The target is a SiaC family regulatory phosphoprotein domain-containing protein from Microscilla.

Target sequence: MDSLIIKSGKDTPFVCFDTNNNIFEISGESYSVLPNEFYEPVLQWLRNYLSTNRLPITLNIQFSYFNTSTYSPLCELLTTLERYQSNIGEEVTVNWFASQDDNEMINDAHFLKSSFCNLCFKVLPIQAAA

Starting nanobody, numbered sequentially along the chain: EVQLAESGGGLVEPGGSLRLSCAASGRTSGIAIMGWGRQAPGKQRELVATIFLFGVTNYVDSVKGRFTISRDNAKNTVYLQMNSLKPEDTAVYYCNAQQVTRRDGLEQSWGQGTQVTVSS

The predicted pose of the binder on its target:
């Protein structure tokens, strides 16, 4: 199955789900007023890929910003990955990178981590040029 | 452990260009971010450009539009193209890597530095 690559848009993030190494990335800003139009194809792709994949997956998340409407599709993506891990026994790792100076993002990441306790979910404060 | 080797520093006139390179070797798996910091005389070291593994870049305002960070993942090498150099860009430039550890953390590594001098 071909990798999913979506270039960042005005209010939508970059997406690269690389099927060659099972390293998946979502990065940039997510504040679309129509998040389902962006995220539903991503979720459909993911469900299709996971129906035939049986290997471990790493998801790297690096948002500089995301709005409240992004929570629902993000939670659905994380739920899909948690079910995959449970159903087939292969580990899913989520690495959430946040600027060490962005306390709101770090708090949001920890909230999501607490909601998905069966995933290997890491909140990773980083130093980025700003 | 990861080792970082910088090259490409030198003396250049204002308005000139330099290209810095940094090769990572040793235990390079898990490097999530590479970047460049600089330390001018009497100042604290600051990150000026960073690049995430799959291409997201960040810059401080003072170098935006003049500096471009890029990477070659096959060579574990990061580059800093510095154009329109100014005397205030004079500093020792250090390569930076931030590597995901097994214990839910990041390990930060710095190179030994390469001098960039912008002077008439």
């Amino acid at each position: 199955m071909d990798s999913l690559i979506i270039k960042s848009g005005k209010d939508t993030p970059f997406v690269c789900f690389d099927t060659n190494n099972n390293i998946f990335e979502i990065s940039g800003e997510s504040y679309s007023v129509l998040p389902n139009e962006f995220y539903e194809p991503v979720l459909q792709w993911l469900r299709n890929y996971l129906s035939t994949n049986r290997l471990p997956i790493t998801l790297n998340i690096q948002f500089s910003y995301f709005n409240t409407s992004t929570y629902s599709p993000l939670c659905e993506l994380l739920t899909t990955l948690e079910r995959y891990q449970s159903n087939i026994g292969e580990e899913v790792t989520v690495n959430w990178f946040a600027s060490q100076d962005d306390n709101e993002m770090i708090n949001d990441a920890h909230f999501l981590k607490s909601s998905f306790c069966n995933l290997c979910f890491k909140v990773l404060p980083i130093q980025a040029a700003a | 452990e990861v080792q970082l080797a910088e090259s490409g520093g030198g003396l250049v006139e204002p308005g000139g260009s330099l290209r810095l390179s940094c090769a990572a070797s040793g235990r390079t798996s898990g490097i999530a971010i590479m970047g460049w910091g600089r330390q001018a005389p009497g100042k604290q070291r600051e990150l000026v450009a960073t690049i995430f593994l799959f291409g997201v870049t960040n810059y401080v305002d003072s170098v935006k539009g003049r500096f471009t960070i890029s990477r070659d993942n096959a060579k574990n090498t990061v580059y800093l193209q510095m154009n329109s150099l100014k005397p205030e860009d004079t500093a020792v430039y250090y390569c930076n890597a931030q590597q995901v550890t097994r214990r839910d953390g990041l390990e930060q590594s710095w190179g030994q530095g390469t001098q960039v001098t912008v002077s008439s």

Every structure and binding outcome here is computed, and none has been measured.

Does F52->S + V100->I + R102->E + L106->I in the nanobody favour or disfavour binding? It is predicted to favour binding, and this candidate becomes the parent sequence, the best so far. In CDR3, I100 keeps the packing against target F97 and L124, and I106 against target L124 and I126, while position 102 loses a glancing contact with target K122. In CDR2, S52 gives up target F97 and only grazes Q62. Isoleucine may fit the hydrophobic strand surface better, but no single replacement can be credited.

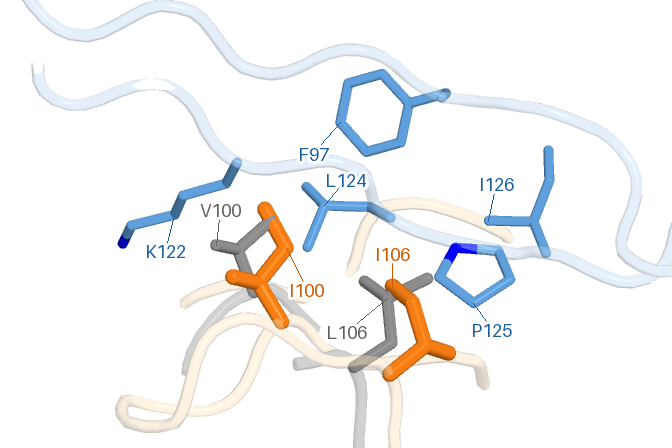
V100->I and L106->I beside target F97, L124 and I126, with old side chains gray, new ones orange and target residues blue. Here and below, any dashes link polar atoms that lie close in one sampled model; the text counts only contacts that most of the models share.

Is complex formation favoured or disfavoured by N58->G + I100->R? Disfavoured, in the prediction, so the parent sequence stays. Glycine gives up the packing of CDR2's N58 against target A128 and A129, and a new backbone hydrogen bond from binder Y59 to A129 apparently does not compensate. R100 still lies against target F97 and L124, but brings charge to a hydrophobic patch.

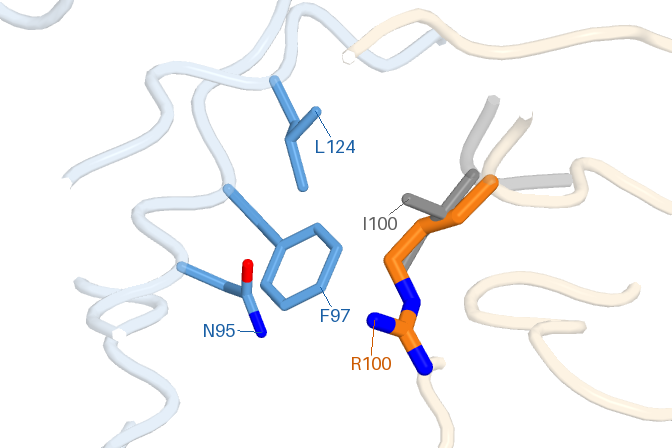
I100->R near target N95, F97 and L124.

Is the A32->V + G105->Y candidate a better binder than the parent sequence? No, they are predicted to be on par, and the parent stays. In CDR1, valine rests on target F97 as alanine does, and CDR3's position 105 only brushes target L124 either way. The added bulk finds no new partner.

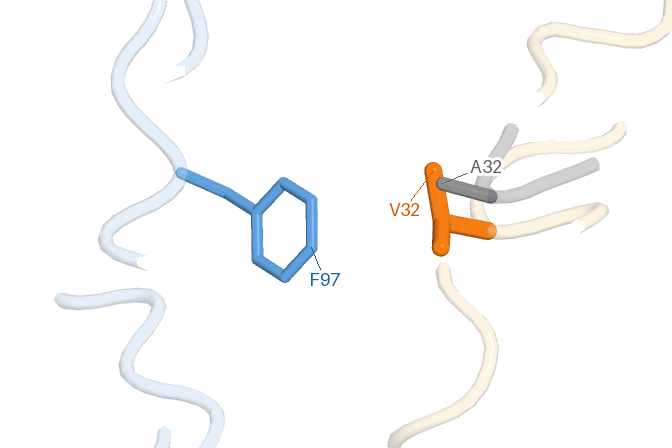
A32->V beside target F97.

Should L53->S + G105->E go into affinity maturation? Yes; it is predicted to boost binding and becomes the parent sequence. Position 53 in CDR2 has no lasting target contact before or after, and E105 loses glycine's faint touch on target L124. The contacts do not explain the gain.

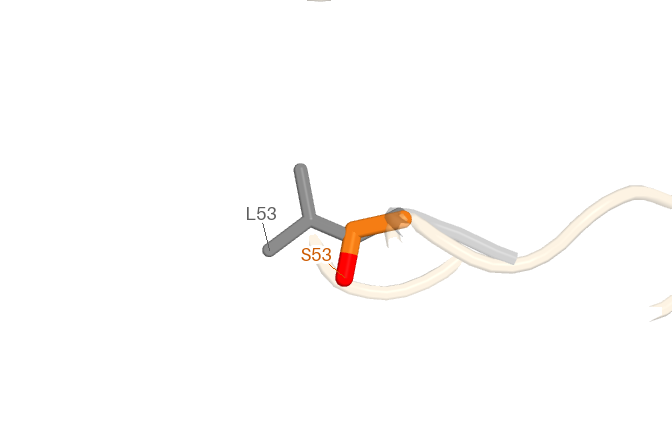
L53->S, with no target residue near enough to draw.

Does S52->A + F54->N + Q98->A + I106->L favour or disfavour binding? It is predicted to disfavour binding strongly, leaving no reliable complex, and is dropped. In the parent sequence, CDR2's F54 lies across target E25, N60, Q62 and F97, while CDR3's Q98 packs against target Q127 and hydrogen-bonds to its backbone. Asparagine offers less packing surface and alanine's side chain cannot make that bond, so these may matter more than the milder replacements at 52 and 106.

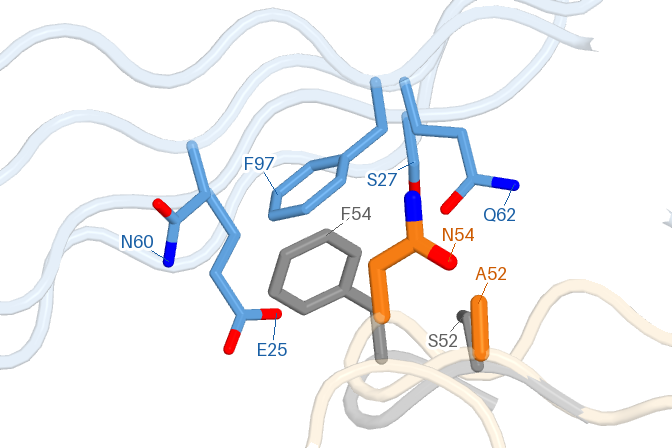
F54->N and S52->A, overlaid on the parent's pose, near target E25, N60, Q62 and F97.

Is complex formation favoured or disfavoured by S52->D + Y59->I? It is computed to be disfavoured, and the parent sequence stays. Where serine grazes target Q62, aspartate puts a negative charge near target E25, probably causing repulsion. Binder F54 also trades target N60 and F97 for F14. Position 59 only skims the target's tail with either residue.

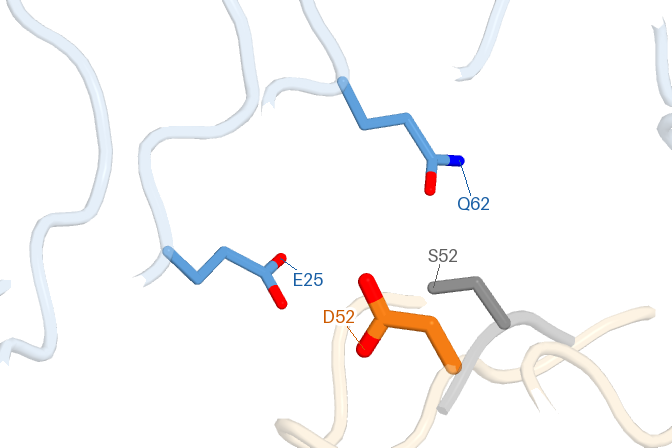
S52->D near target E25 and Q62.

Is the F54->Y + Q98->Y candidate a better binder than the parent sequence? No, it is predicted to be far poorer, with no dependable placement, and is discarded. Tyrosine adds a hydroxyl to the ring packed at 54, and at 98 replaces the flexible amide that bonds to target Q127 with a bulky ring. Either could be responsible.

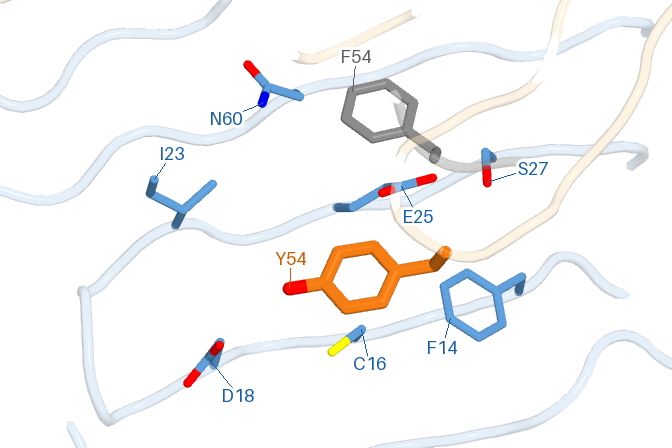
F54->Y near target F14, I23, E25 and N60.

Should T50->D + D104->Q go into affinity maturation? No; it is predicted to undermine binding severely, and the complex becomes uncertain. In the parent sequence, CDR2's T50 packs against target A128 and A129 and hydrogen-bonds to the A129 backbone, where a carboxylate may be costly to bury. CDR3's D104 forms a salt bridge with target K122, which neutral glutamine cannot reproduce.

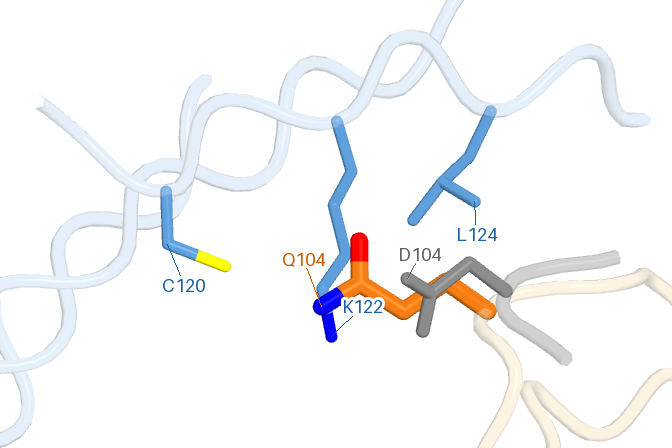
D104->Q, overlaid on the parent's pose, near target K122 and L124.

Does F54->H + Q98->S favour or disfavour binding? Predicted binding is strongly disfavoured, with no trustworthy pose, so the parent sequence stays. Histidine is smaller and more polar than the phenylalanine that reaches target F97, and serine is probably too short to bond to target Q127 as glutamine does.

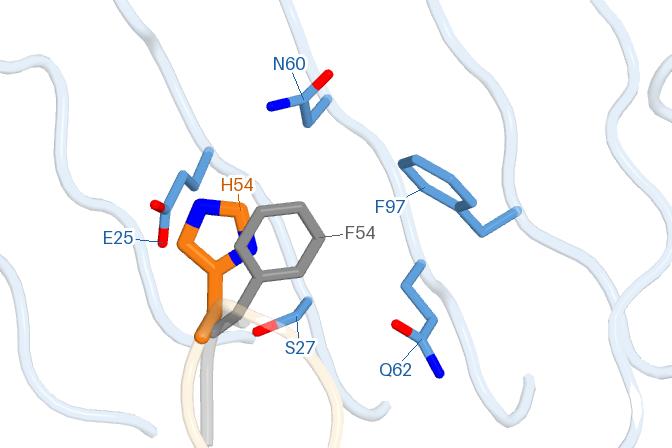
F54->H, overlaid on the parent's pose, near target E25, N60, Q62 and F97.

Is complex formation favoured or disfavoured by F54->M + V56->G? Strongly favoured, in the prediction, and this candidate becomes the parent sequence. M54 keeps target E25 but leaves N60, Q62 and F97 for C16, D18 and I23. Whereas V56 only grazes target S27 and Q62, G56 hydrogen-bonds to E25 through its backbone. Binder S52 now bonds to E25 too, although T50 loses its hold on the target's tail. A flexible hydrophobic chain and a glycine together seem to let CDR2 settle around the glutamate.

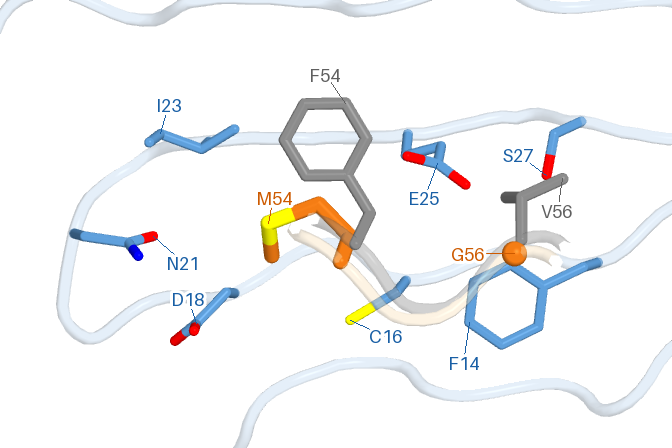
F54->M and V56->G, with the earlier binder overlaid, near target C16, D18, I23 and E25.

Is the G55->T + D104->P candidate a better binder than the parent sequence? No, predicted binding is far poorer, and it is dropped. Proline forfeits the salt bridge to target K122. T55 only brushes target F14 and E25, but may strain a CDR2 turn suited to glycine. The nanobody shifts, and although T50 regains the target's tail, S52 loses its bond to target E25 and M54 leaves target C16.

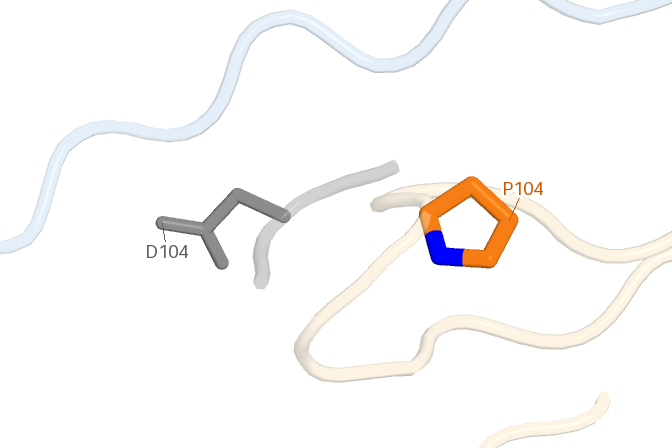
D104->P, with the earlier binder overlaid and no target residue near enough to draw.

Should S52->F + M54->F + I100->V + T101->S go into affinity maturation? No; it is expected to undermine binding greatly. The pose moves, F52 exchanges the hydrogen bond to target E25 for packing on Q62 and F97, and F54 abandons target C16, D18 and I23. V100 holds target L124 but loses F97, while position 101 has no lasting contact either way. Aromatic packing appears a poor substitute for the arrangement around E25.

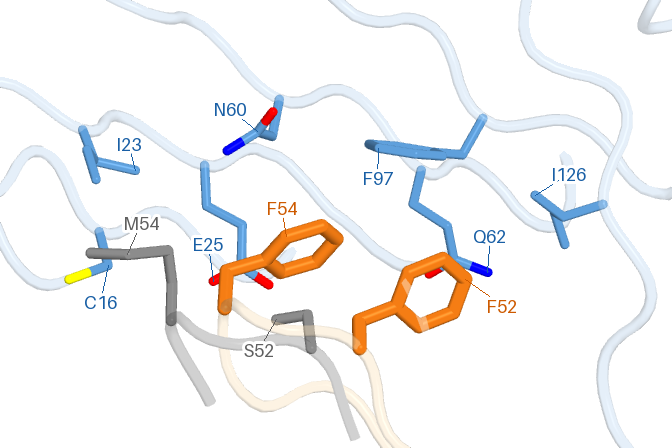
M54->F and S52->F near target C16, I23, E25, Q62 and F97.

Does M54->N + G56->H + Q98->Y + Q108->S favour or disfavour binding? It disfavours predicted binding heavily, giving no credible complex, and the parent sequence stays. Asparagine lacks methionine's hydrophobic reach towards target C16 and I23, and histidine may disturb the backbone bond from 56 to target E25. Both CDR3 glutamines near target Q127 also go, though Q108 only grazes it.

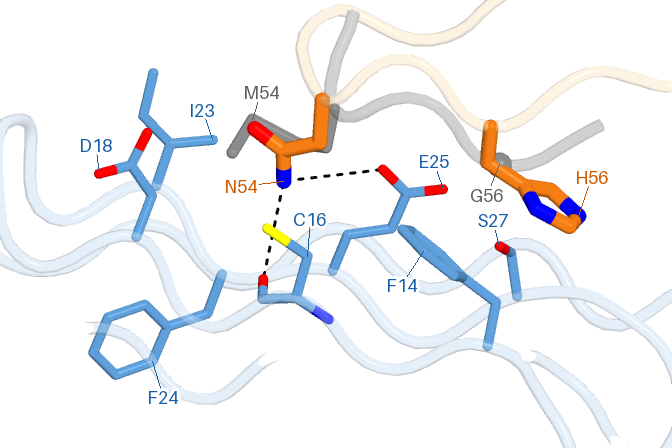
M54->N and G56->H near target C16, D18, I23 and E25.

Is complex formation favoured or disfavoured by A32->I + I33->L + G55->L + Q98->S? It is computed to be strongly disfavoured, with no reliable pose, and the candidate is discarded. The CDR1 replacements reshape the side chains resting on target F97 and I126, leucine may constrain the turn at 55, and the glutamine that bonds to target Q127 is gone. Their effects cannot be separated.

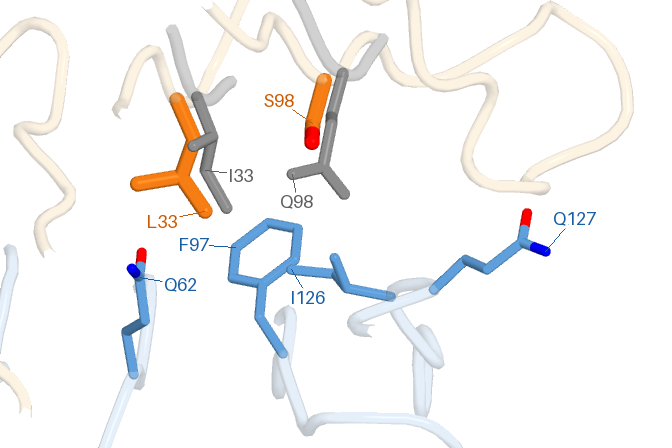
I33->L and Q98->S near target F97, I126 and Q127.

Is the I33->F + T50->Q candidate a better binder than the parent sequence? No, the prediction puts them on par, and the parent stays. F33 keeps target I126 and adds Q62 and F97. Q50 hydrogen-bonds to the backbone of target Q127 and A129, where threonine makes only light contact nearby. Why these additions bring no gain is unclear.

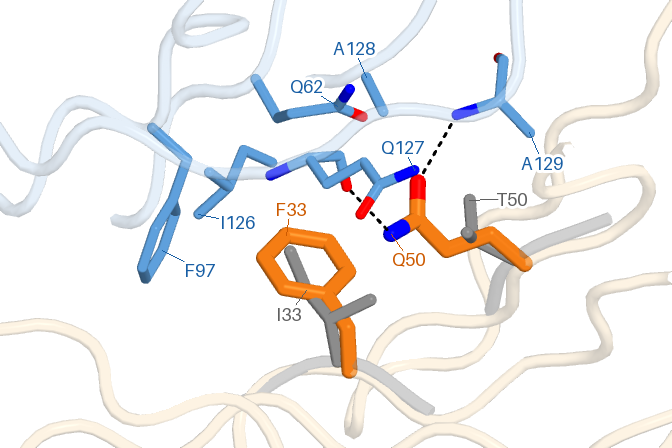
I33->F and T50->Q near target Q62, F97, I126, Q127 and A129.

Should I33->V + G55->K go into affinity maturation? No; it is predicted to undermine binding severely. The shorter valine loses target I126 and only skims Q62. K55 brushes target F14 just as glycine does, so any cost there may lie in the shape of the loop.

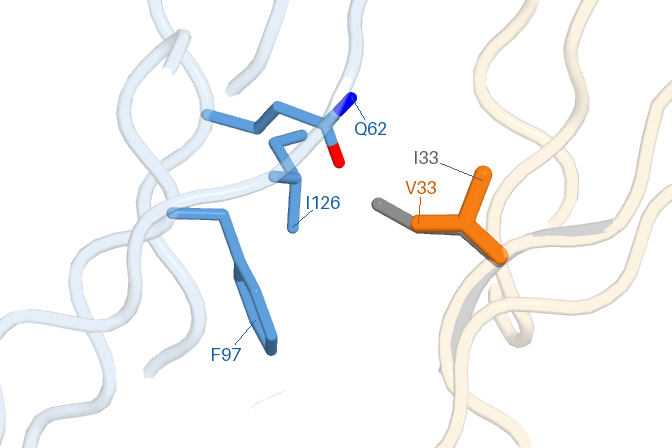
I33->V near target Q62, F97 and I126.

The best design carries F52->S + L53->S + F54->M + V56->G + V100->I + R102->E + G105->E + L106->I and is predicted to bind far better than the starting nanobody.

Final sequence: EVQLAESGGGLVEPGGSLRLSCAASGRTSGIAIMGWGRQAPGKQRELVATISSMGGTNYVDSVKGRFTISRDNAKNTVYLQMNSLKPEDTAVYYCNAQQITERDEIEQSWGQGTQVTVSS

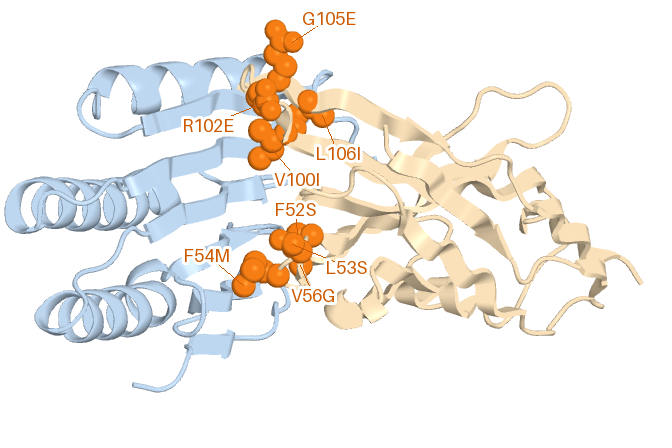
The final complex, with the target pale blue, the binder pale orange and side chains that differ from the start as orange spheres.

The predictions favour a binder that covers target F97, L124 and I126 with hydrophobic side chains: here A32, I100, I106 and, at 33, isoleucine or phenylalanine. Around target E25, they favour a small hydrogen-bond donor at binder 52 and glycine at 56, with methionine at 54 reaching target C16 and I23. Binder Q98 holds the backbone of target Q127, D104 pairs with target K122, and framework L47 and V60 rest on the target's tail.

The predictions argue against negative charge near target E25, positive charge on the hydrophobic patch, and a shorter side chain at binder 33. Every candidate that replaces binder G55, Q98 or D104, or puts a polar residue at 54, is predicted to bind far worse. Those replacements always come with others, so avoiding them is prudent, though their individual costs are unknown.